The target is a DUF2007 domain-containing protein from Aquirufa.

Target sequence: MIKDWVLLGTSENGIDLEMQKSMLSESYEIPAIVVNKKISPYNLGVFELYVHQNHIDQAKLAIVETKN

Starting nanobody binder, numbered sequentially along its chain: ELQLVESGGGLVQAGGSLTVSCAASGRTFGLGSMGWSRQAPGKERELVAGINRGGDTEYADTVKGRFTISRDNAKNTLYLQMNSLKPEDTAMYYCAATVRLPTGKYTLYWGQGTQVTVSG

Modelled complex:
């Protein structure tokens, strides 16, 4: 667990989370990081998207804003 | 500036239902997605439900199937219908809204909150 940073979402597709990271940065000025948690030999696990706890509510609302 | 004022909180027995409302007033130009966050003593604030202008919704897993968010875009009013309430739903419930600025950036506004207390 990264101190004071909280999990916002997961995906098996890292590109999806990199797109969310870019939207958060560009439109909301929220820093985010994407962490690869997949275990090498079997490709088990997911990518994880984190934001600082101070931004978690705004980041979640930003994700809702992007729904079609 | 945009102002958000919550109402409808109170004491309710476990298993009961309650509706909280949030009225947005003042500078409502650019008003985008709205949502409900809650914070219990000693816990982190948690967004329990969000809704965009088109009516698309998202819920925290802890409230799915029990809570329903809705909005009236003509009245700039947000609602949260809470059913099958549990003592762990006890919290201060805050209205949140994003506003798109002329610069294309978004900023976040909060209300002062309304207390919901669920007794066992």
């Amino acid at each position: 667990m990264i101190k004071d940073w909280v999990l916002l979402g997961t995906s098996e597709n890292g590109i999806d989370l990199e797109m969310q990271k870019s939207m958060l940065s560009e439109s909301y000025e929220i820093p985010a990081i994407v962490v690869n948690k997949k275990i090498s030999p079997y490709n088990l696990g997911v990518f994880e998207l984190y934001v600082h706890q101070n931004h978690i509510d705004q980041a979640k609302l930003a994700i809702v804003e992007t729904k079609n | 500036e945009l102002q958000l004022v919550e109402s409808g909180g109170g004491l309710v027995q476990a298993g009961g239902s309650l509706t909280v409302s949030c009225a947005a007033s003042g500078r409502t130009f650019g008003l985008g997605s709205m949502g409900w966050s809650r914070q219990a003593p000693g816990k982190e604030r948690e967004l329990v439900a969000g809704i965009n202008r088109g009516g698309d919704t998202e819920y925290a897993d802890t409230v799915k199937g029990r809570f329903t968010i809705s909005r009236d875009n003509a009245k700039n009013t947000l609602y949260l219908q809470m059913n099958s309430l549990k003592p762990e739903d006890t919290a201060m419930y805050y209205c949140a809204a994003t506003v798109r600025l002329p610069t294309g950036k978004y900023t976040l506004y909060w209300g002062q909150g309304t207390q919901v207390t669920v007794s066992g």

All structures and binding effects here are computed predictions, so experiments might tell a different story.

## Mutant 1: S33K

Problem: Should we expect S33K, in the binder's CDR1, to leave binding intact or change it?

Solution: Change it for the worse, by prediction. The serine hydrogen-bonds to both the side chain and backbone of target E65. Lysine offers a complementary charge, yet no reliable complex emerges, perhaps because it is too long for the space. The start remains the running best.

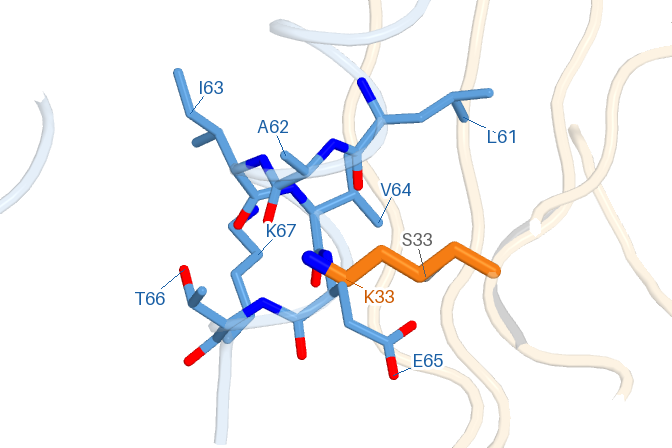
S33K laid onto the earlier pose near target L61, V64 and E65, with the old side chain gray, the new one orange and target residues blue. These views use one predicted model apiece and draw its polar contacts as dashes; only those that persist from model to model count as bonds in the text.

## Mutant 2: M34L, G50I, I51Y

Problem: Does M34L in CDR1, with G50I and I51Y in CDR2, improve binding?

Solution: No, it is a predicted regression. The original residues only graze target L61 and V64, and the mutant cannot be placed with confidence. Added bulk at 50 and 51 may crowd the site, though no replacement is isolated.

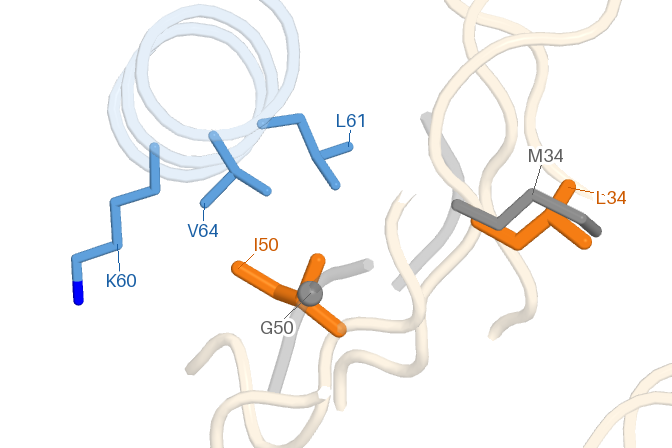
G50I and M34L beside target K60, L61 and V64.

## Mutant 3: G50E

Problem: After G50E alone, does the nanobody bind more or less avidly?

Solution: Less avidly, the model suggests, and without a dependable pose. G50 lies at the edge of target L61 and V64. Glutamate brings both bulk and charge, which this nonpolar surface probably accommodates poorly.

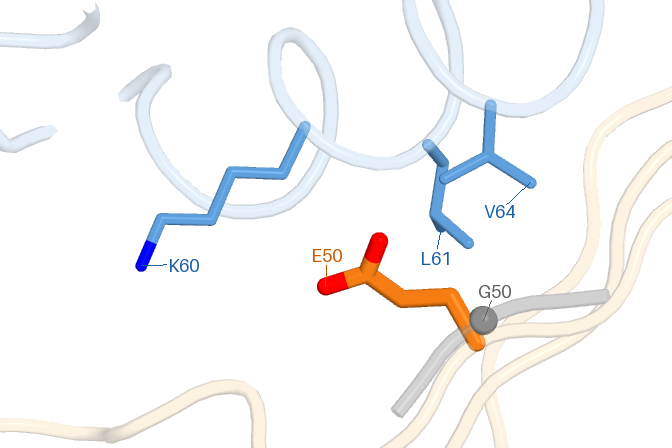
G50E near target K60, L61 and V64.

## Mutant 4: S33A, Y106W

Problem: Should S33A, together with Y106W in CDR3, preserve binding or alter it?

Solution: Alter it, with a predicted gain. Alanine gives up the serine's side-chain hydrogen bonds to target E65 but keeps the backbone bond and packing. Tryptophan, like tyrosine, bonds backbone to backbone with target S27 and rests against S27, Y28 and E65. Its broader ring may cover that patch better, though the replacements are not tested separately. Both enter the running best.

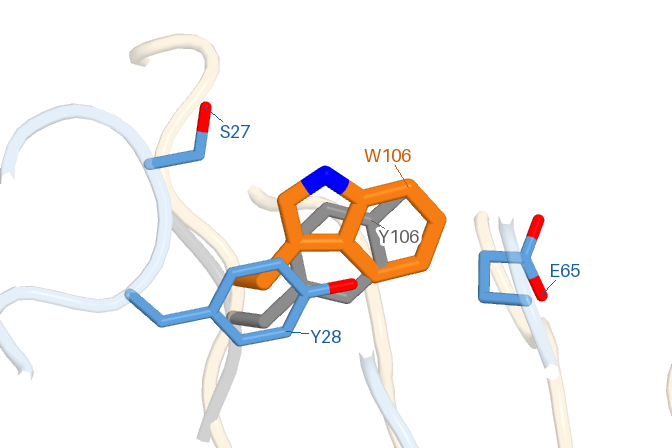
Y106W against target S27, Y28 and E65.

## Mutant 5: A33K, D56Y, W106K

Problem: Is the combination of A33K, D56Y and W106K an improvement?

Solution: No, predicted binding is far worse, with no trustworthy pose. In the running best, A33 meets target E65, D56 in CDR2 leans on target K67, and W106 covers target S27, Y28 and E65. Lysine plausibly crowds position 33 and substitutes poorly for a flat ring at 106.

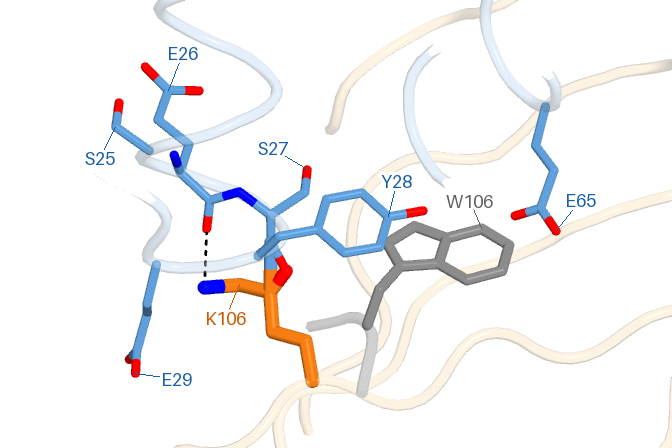
W106K among target S27, Y28, E29 and E65.

## Mutant 6: N52S, T57Q, E58D

Problem: After N52S, T57Q and E58D in CDR2, is binding tighter or looser?

Solution: Looser, as modelled. S52 still touches target V64 but lacks asparagine's hydrogen bonds to the backbone of V64 and K67. Binder Q57 loses the backbone bond to that lysine, and binder D58 loses the salt bridge to it. The shorter side chains at 52 and 58 probably cannot reach. New bonds from binder R53 to target E65 evidently do not compensate.

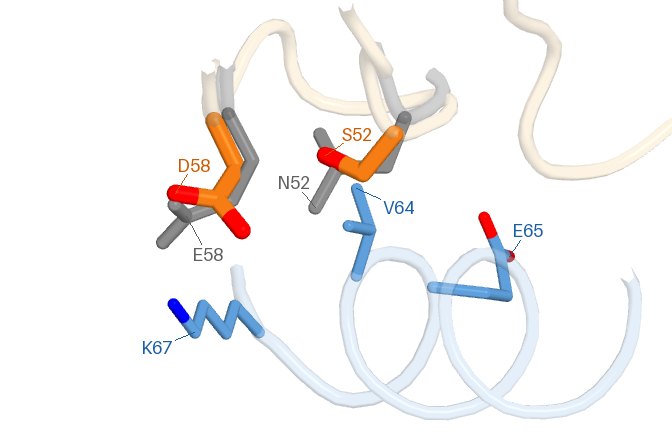
N52S and E58D near target V64, E65 and K67.

## Mutant 7: N52M

Problem: Should we expect N52M by itself to leave binding intact?

Solution: No, expect a large change for the worse. Methionine has no amide to bond with the backbone of target V64 and K67, and no convincing complex forms. This suggests that asparagine's polar tip matters more than its packing against V64.

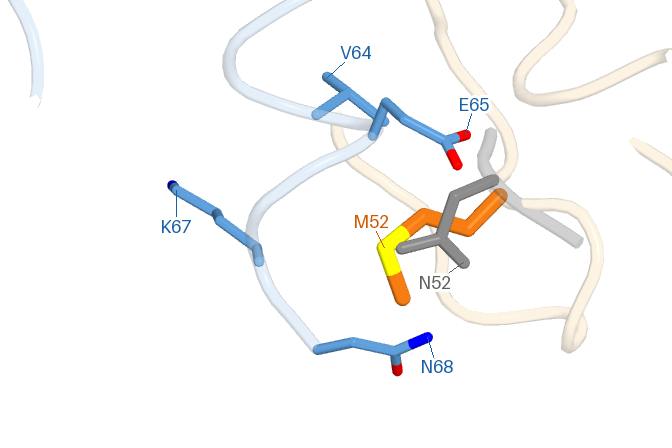
N52M beside target V64, K67 and N68.

## Mutant 8: A33S, D56A, T107P

Problem: Does the mutant carrying A33S, D56A and T107P represent an improvement?

Solution: Yes, a predicted improvement. Serine restores the hydroxyl's bonds to target E65, A56 still lies against target K67, and P107 in CDR3 only brushes target Q58, as threonine does. Elsewhere, binder K105 gains packing with target E29, and W106 a backbone bond to Q58. The restored bonds may help, as may a proline-stiffened loop, but the credit cannot be divided. All three join the running best.

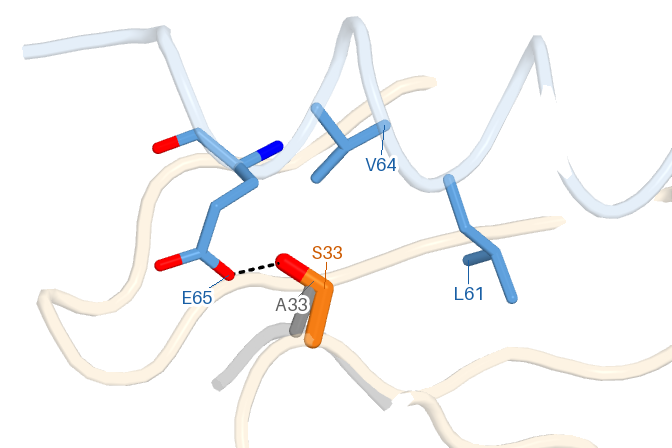
A33S next to target L61, V64 and E65.

## Mutant 9: G32I, K105R

Problem: With G32I in CDR1 and K105R in CDR3, does the nanobody bind more or less avidly?

Solution: Far less avidly in the prediction, which finds no settled pose. G32 skims target E65, while K105 packs and forms a salt bridge with target E29. Arginine keeps the charge, so a branched side chain replacing glycine is a reasonable suspect, though either could be responsible.

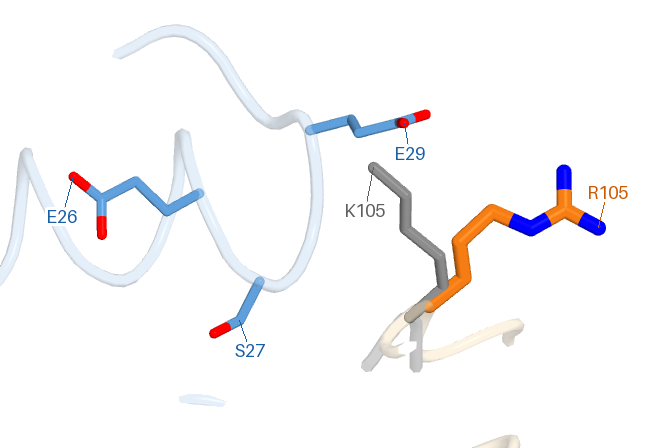
K105R laid onto the earlier pose near target E26, S27 and E29.

## Mutant 10: N52D, L108K

Problem: Do N52D and the CDR3 replacement L108K leave binding as it is, or change it?

Solution: They change it, much for the worse by computation, and the pose becomes uncertain. Aspartate cannot donate hydrogen bonds as asparagine can to the target backbone around V64 and K67. Lysine puts a charge where leucine rests on target Q58. Both changes could be costly.

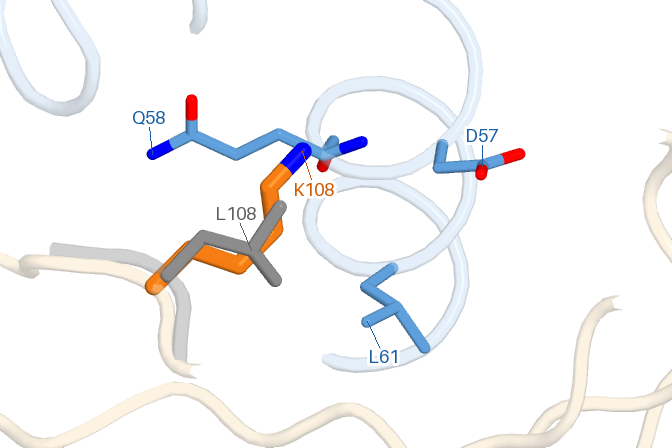
L108K laid onto the earlier pose beside target D57, Q58 and L61.

## Mutant 11: I51T, A56L, G104R

Problem: Do I51T and A56L in CDR2, with G104R in CDR3, improve binding?

Solution: No, they give a large predicted regression. L56 reaches target N68 as well as K67, but binder T57 loses its backbone bond to K67. Positions 51 and 104 remain marginal to target V64 and S27, respectively. These modest shifts do not fully explain so large a drop.

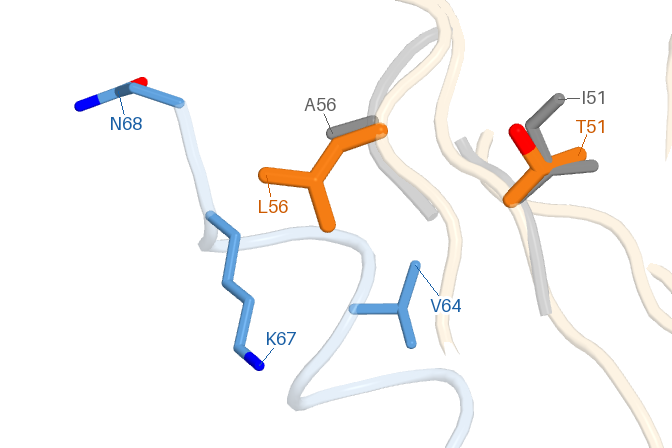
A56L and I51T with target V64, K67 and N68.

## Mutant 12: A56E, T57G, P107Q

Problem: After A56E, T57G and P107Q, is the hold on the target stronger or weaker?

Solution: Much weaker, the model indicates, with no credible placement. Binder A56 and T57 both engage target K67, while P107 hardly meets target Q58. Glutamate might seem a natural partner for K67, but adding glycine and removing proline may loosen both CDR2 and CDR3.

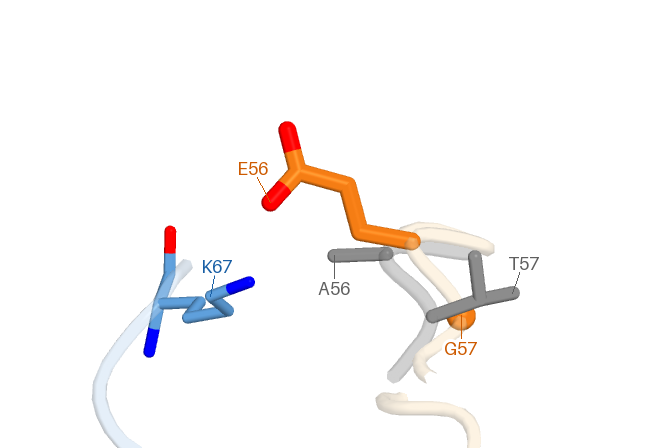
A56E and T57G beside target K67.

## Mutant 13: S33G, A96L

Problem: Should we expect S33G, with A96L at the base of CDR3, to shift binding?

Solution: Yes, predicted binding falls steeply. Glycine retains only the backbone bond to target E65, giving up serine's other bonds and packing. L96 makes fuller contact with target L61 than alanine does, while binder K105 loses its packing on target E29. The losses may outweigh the gain, or leucine may itself strain the loop.

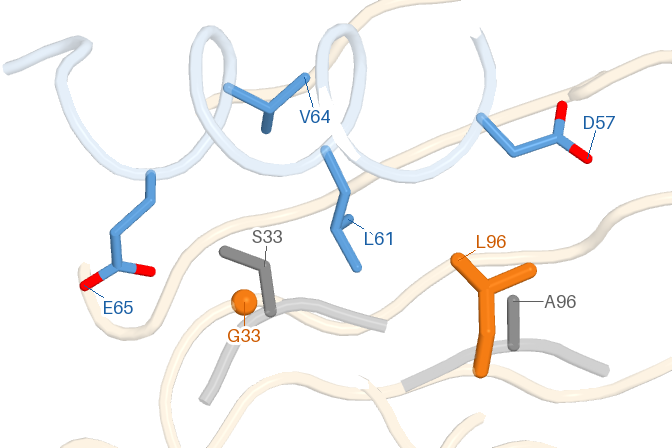
S33G and A96L near target L61, V64 and E65.

## Mutant 14: L108F

Problem: Does the L108F mutant represent an improvement?

Solution: Yes, a computed improvement, and it becomes the running best. Leucine packs against target Q58 alone, whereas phenylalanine also reaches Y28, I30 and L61. Binder W110 gains contact with Q58 too. There are costs: binder T98 leaves L61, K105 loses its salt bridge to target E29, and W106 its bond to Q58. Filling this largely hydrophobic patch with a ring appears to be worth more.

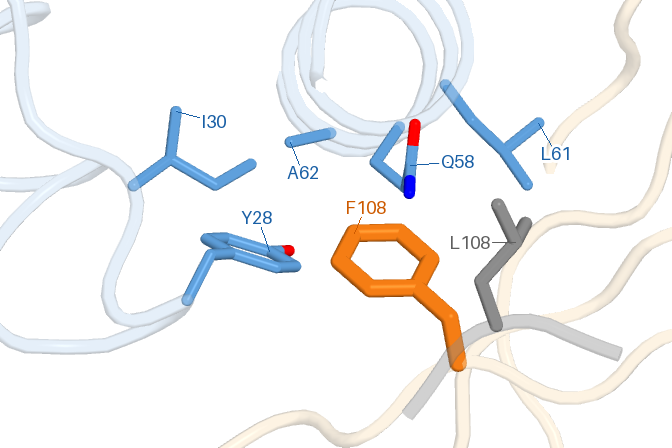
L108F among target Y28, I30, Q58 and L61.

## Mutant 15: N52D, W106Y

Problem: After N52D and W106Y, does the nanobody bind more or less avidly?

Solution: Far less avidly, by prediction. D52 trades the bonds to the backbone of target V64 and K67 for one to N68, and binder A56 and T57 lose their hold on K67. Y106 keeps target S27 and Y28 but not E65, which binder R100 now engages. Disruption of CDR2 is a plausible cause, though the smaller ring may contribute.

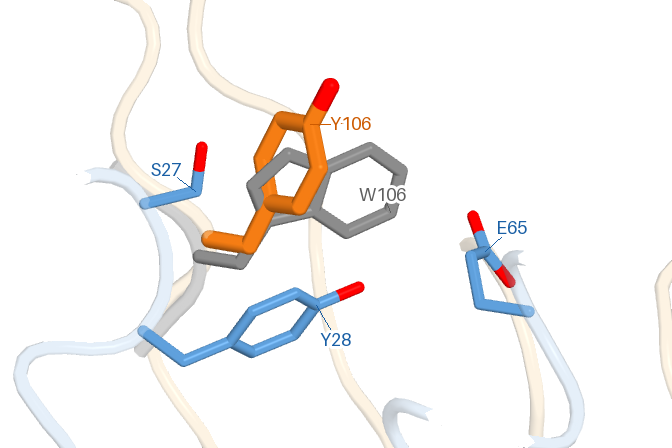
W106Y beside target S27, Y28 and E65.

## Mutant 16: G32V, T98I

Problem: Should G32V, with T98I in CDR3, leave binding intact or change it?

Solution: Change it, with a large predicted loss. Packing actually grows: V32 presses on target E65, and I98 adds target L61 to threonine's contact with Y28. However, binder S33 loses its bond to the E65 backbone, and K105 its packing on target E29. The extra bulk may push these neighbours out of position.

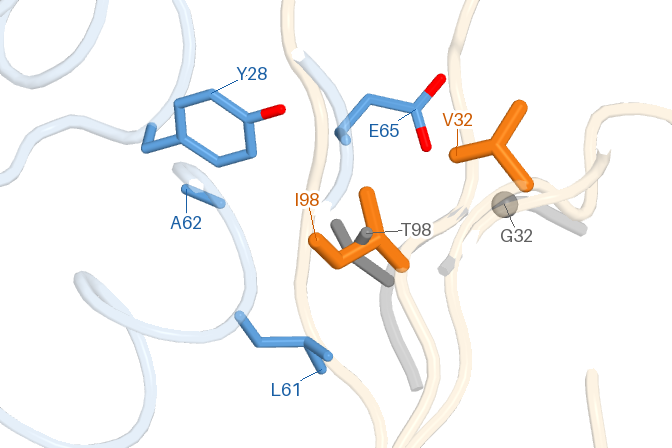
T98I and G32V near target Y28, L61 and E65.

## Mutant 17: A97V

Problem: Is A97V, in CDR3, an improvement?

Solution: No; predicted binding is about the same. Alanine and valine both make only glancing contact with target L61, so the added methyl groups seem to matter little. The running best keeps alanine.

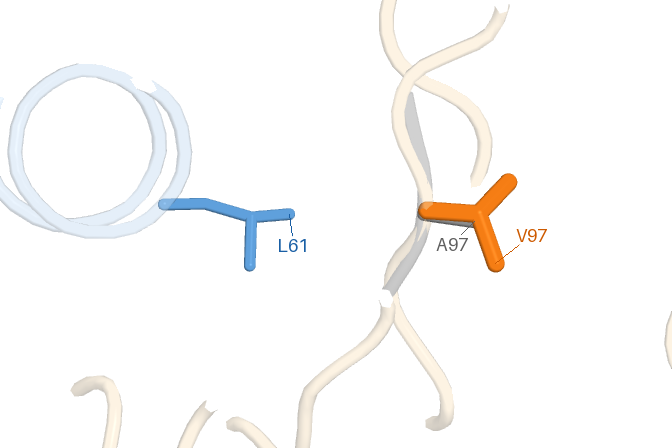
A97V near target L61.

## Mutant 18: F108W

Problem: After F108W, does the nanobody hold on more or less tightly?

Solution: Less tightly, as modelled. Tryptophan keeps target Q58 and L61 but loses Y28 and I30. Binder K105 and W110 also lose their packing on target E29 and Q58, respectively. Since phenylalanine outperforms both leucine and tryptophan, fit seems to count for more than size.

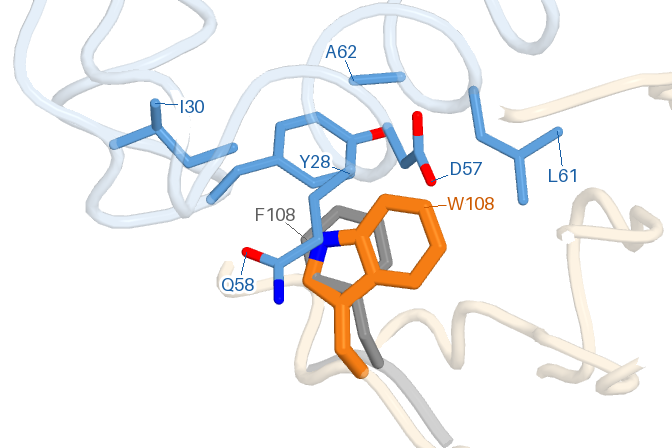
F108W among target Y28, I30, Q58 and L61.

## Mutant 19: S33Y, T98W

Problem: Should we expect S33Y and T98W to preserve binding or change it?

Solution: Change it, greatly for the worse in the prediction. S33 fits against target L61 and E65, and T98 against target Y28. With large rings at both positions no reliable arrangement appears, probably because there is too little room.

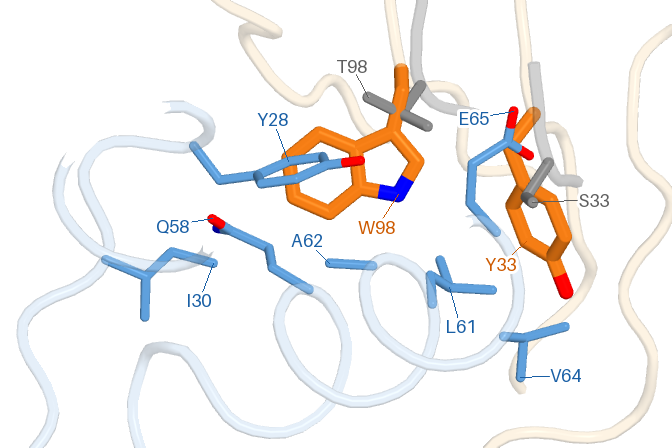
S33Y and T98W near target Y28, L61 and E65.

## What the predictions favor

The overall best is mutant 14: ELQLVESGGGLVQAGGSLTVSCAASGRTFGLGSMGWSRQAPGKERELVAGINRGGATEYADTVKGRFTISRDNAKNTLYLQMNSLKPEDTAMYYCAATVRLPTGKWPFYWGQGTQVTVSG

It carries D56A, Y106W, T107P and L108F, with serine back at 33. Its predicted binding is far better than the start's, and its interface is modelled with confidence.

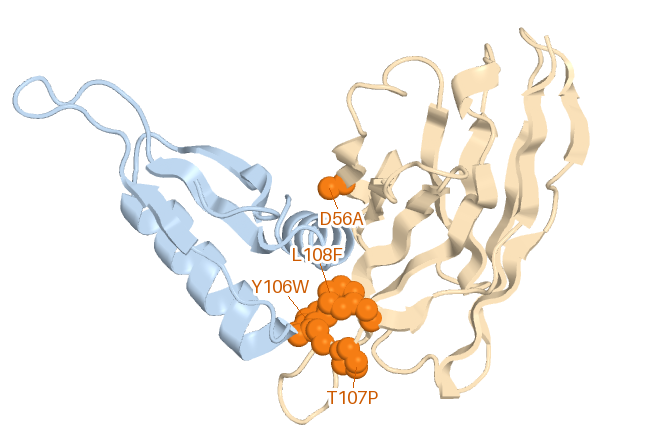
The whole final complex, with the target pale blue, the binder pale orange and side chains that differ from the start as orange spheres.

The predictions favor well-fitted aromatic rings in CDR3. Phenylalanine at 108, against target Y28, I30, Q58 and L61, has the clearest support. Tryptophan at 106 covers target S27, Y28 and E65, although it, like A56 and P107, is only tested alongside other replacements. Nearby, binder T98 meets Y28, and K105 engages target E26 and E29.

Along the target's C-terminal helix and tail, they favor compact hydrogen-bonding side chains: serine at 33 for target E65, and asparagine at 52 for the backbone of V64 and K67. Binder A56, T57 and E58 hold K67 through packing, a backbone bond and a salt bridge. Framework residues S37, R45 and L47 anchor target D57 but are never varied.

The predictions argue against lysine at 33, glutamate at 50, losing the amide at 52 and enlarging the ring at 108. Combined replacements also caution against bulk at 32. This target appears to reward added packing when the hydrogen bonds around its E65 and K67 stay in place.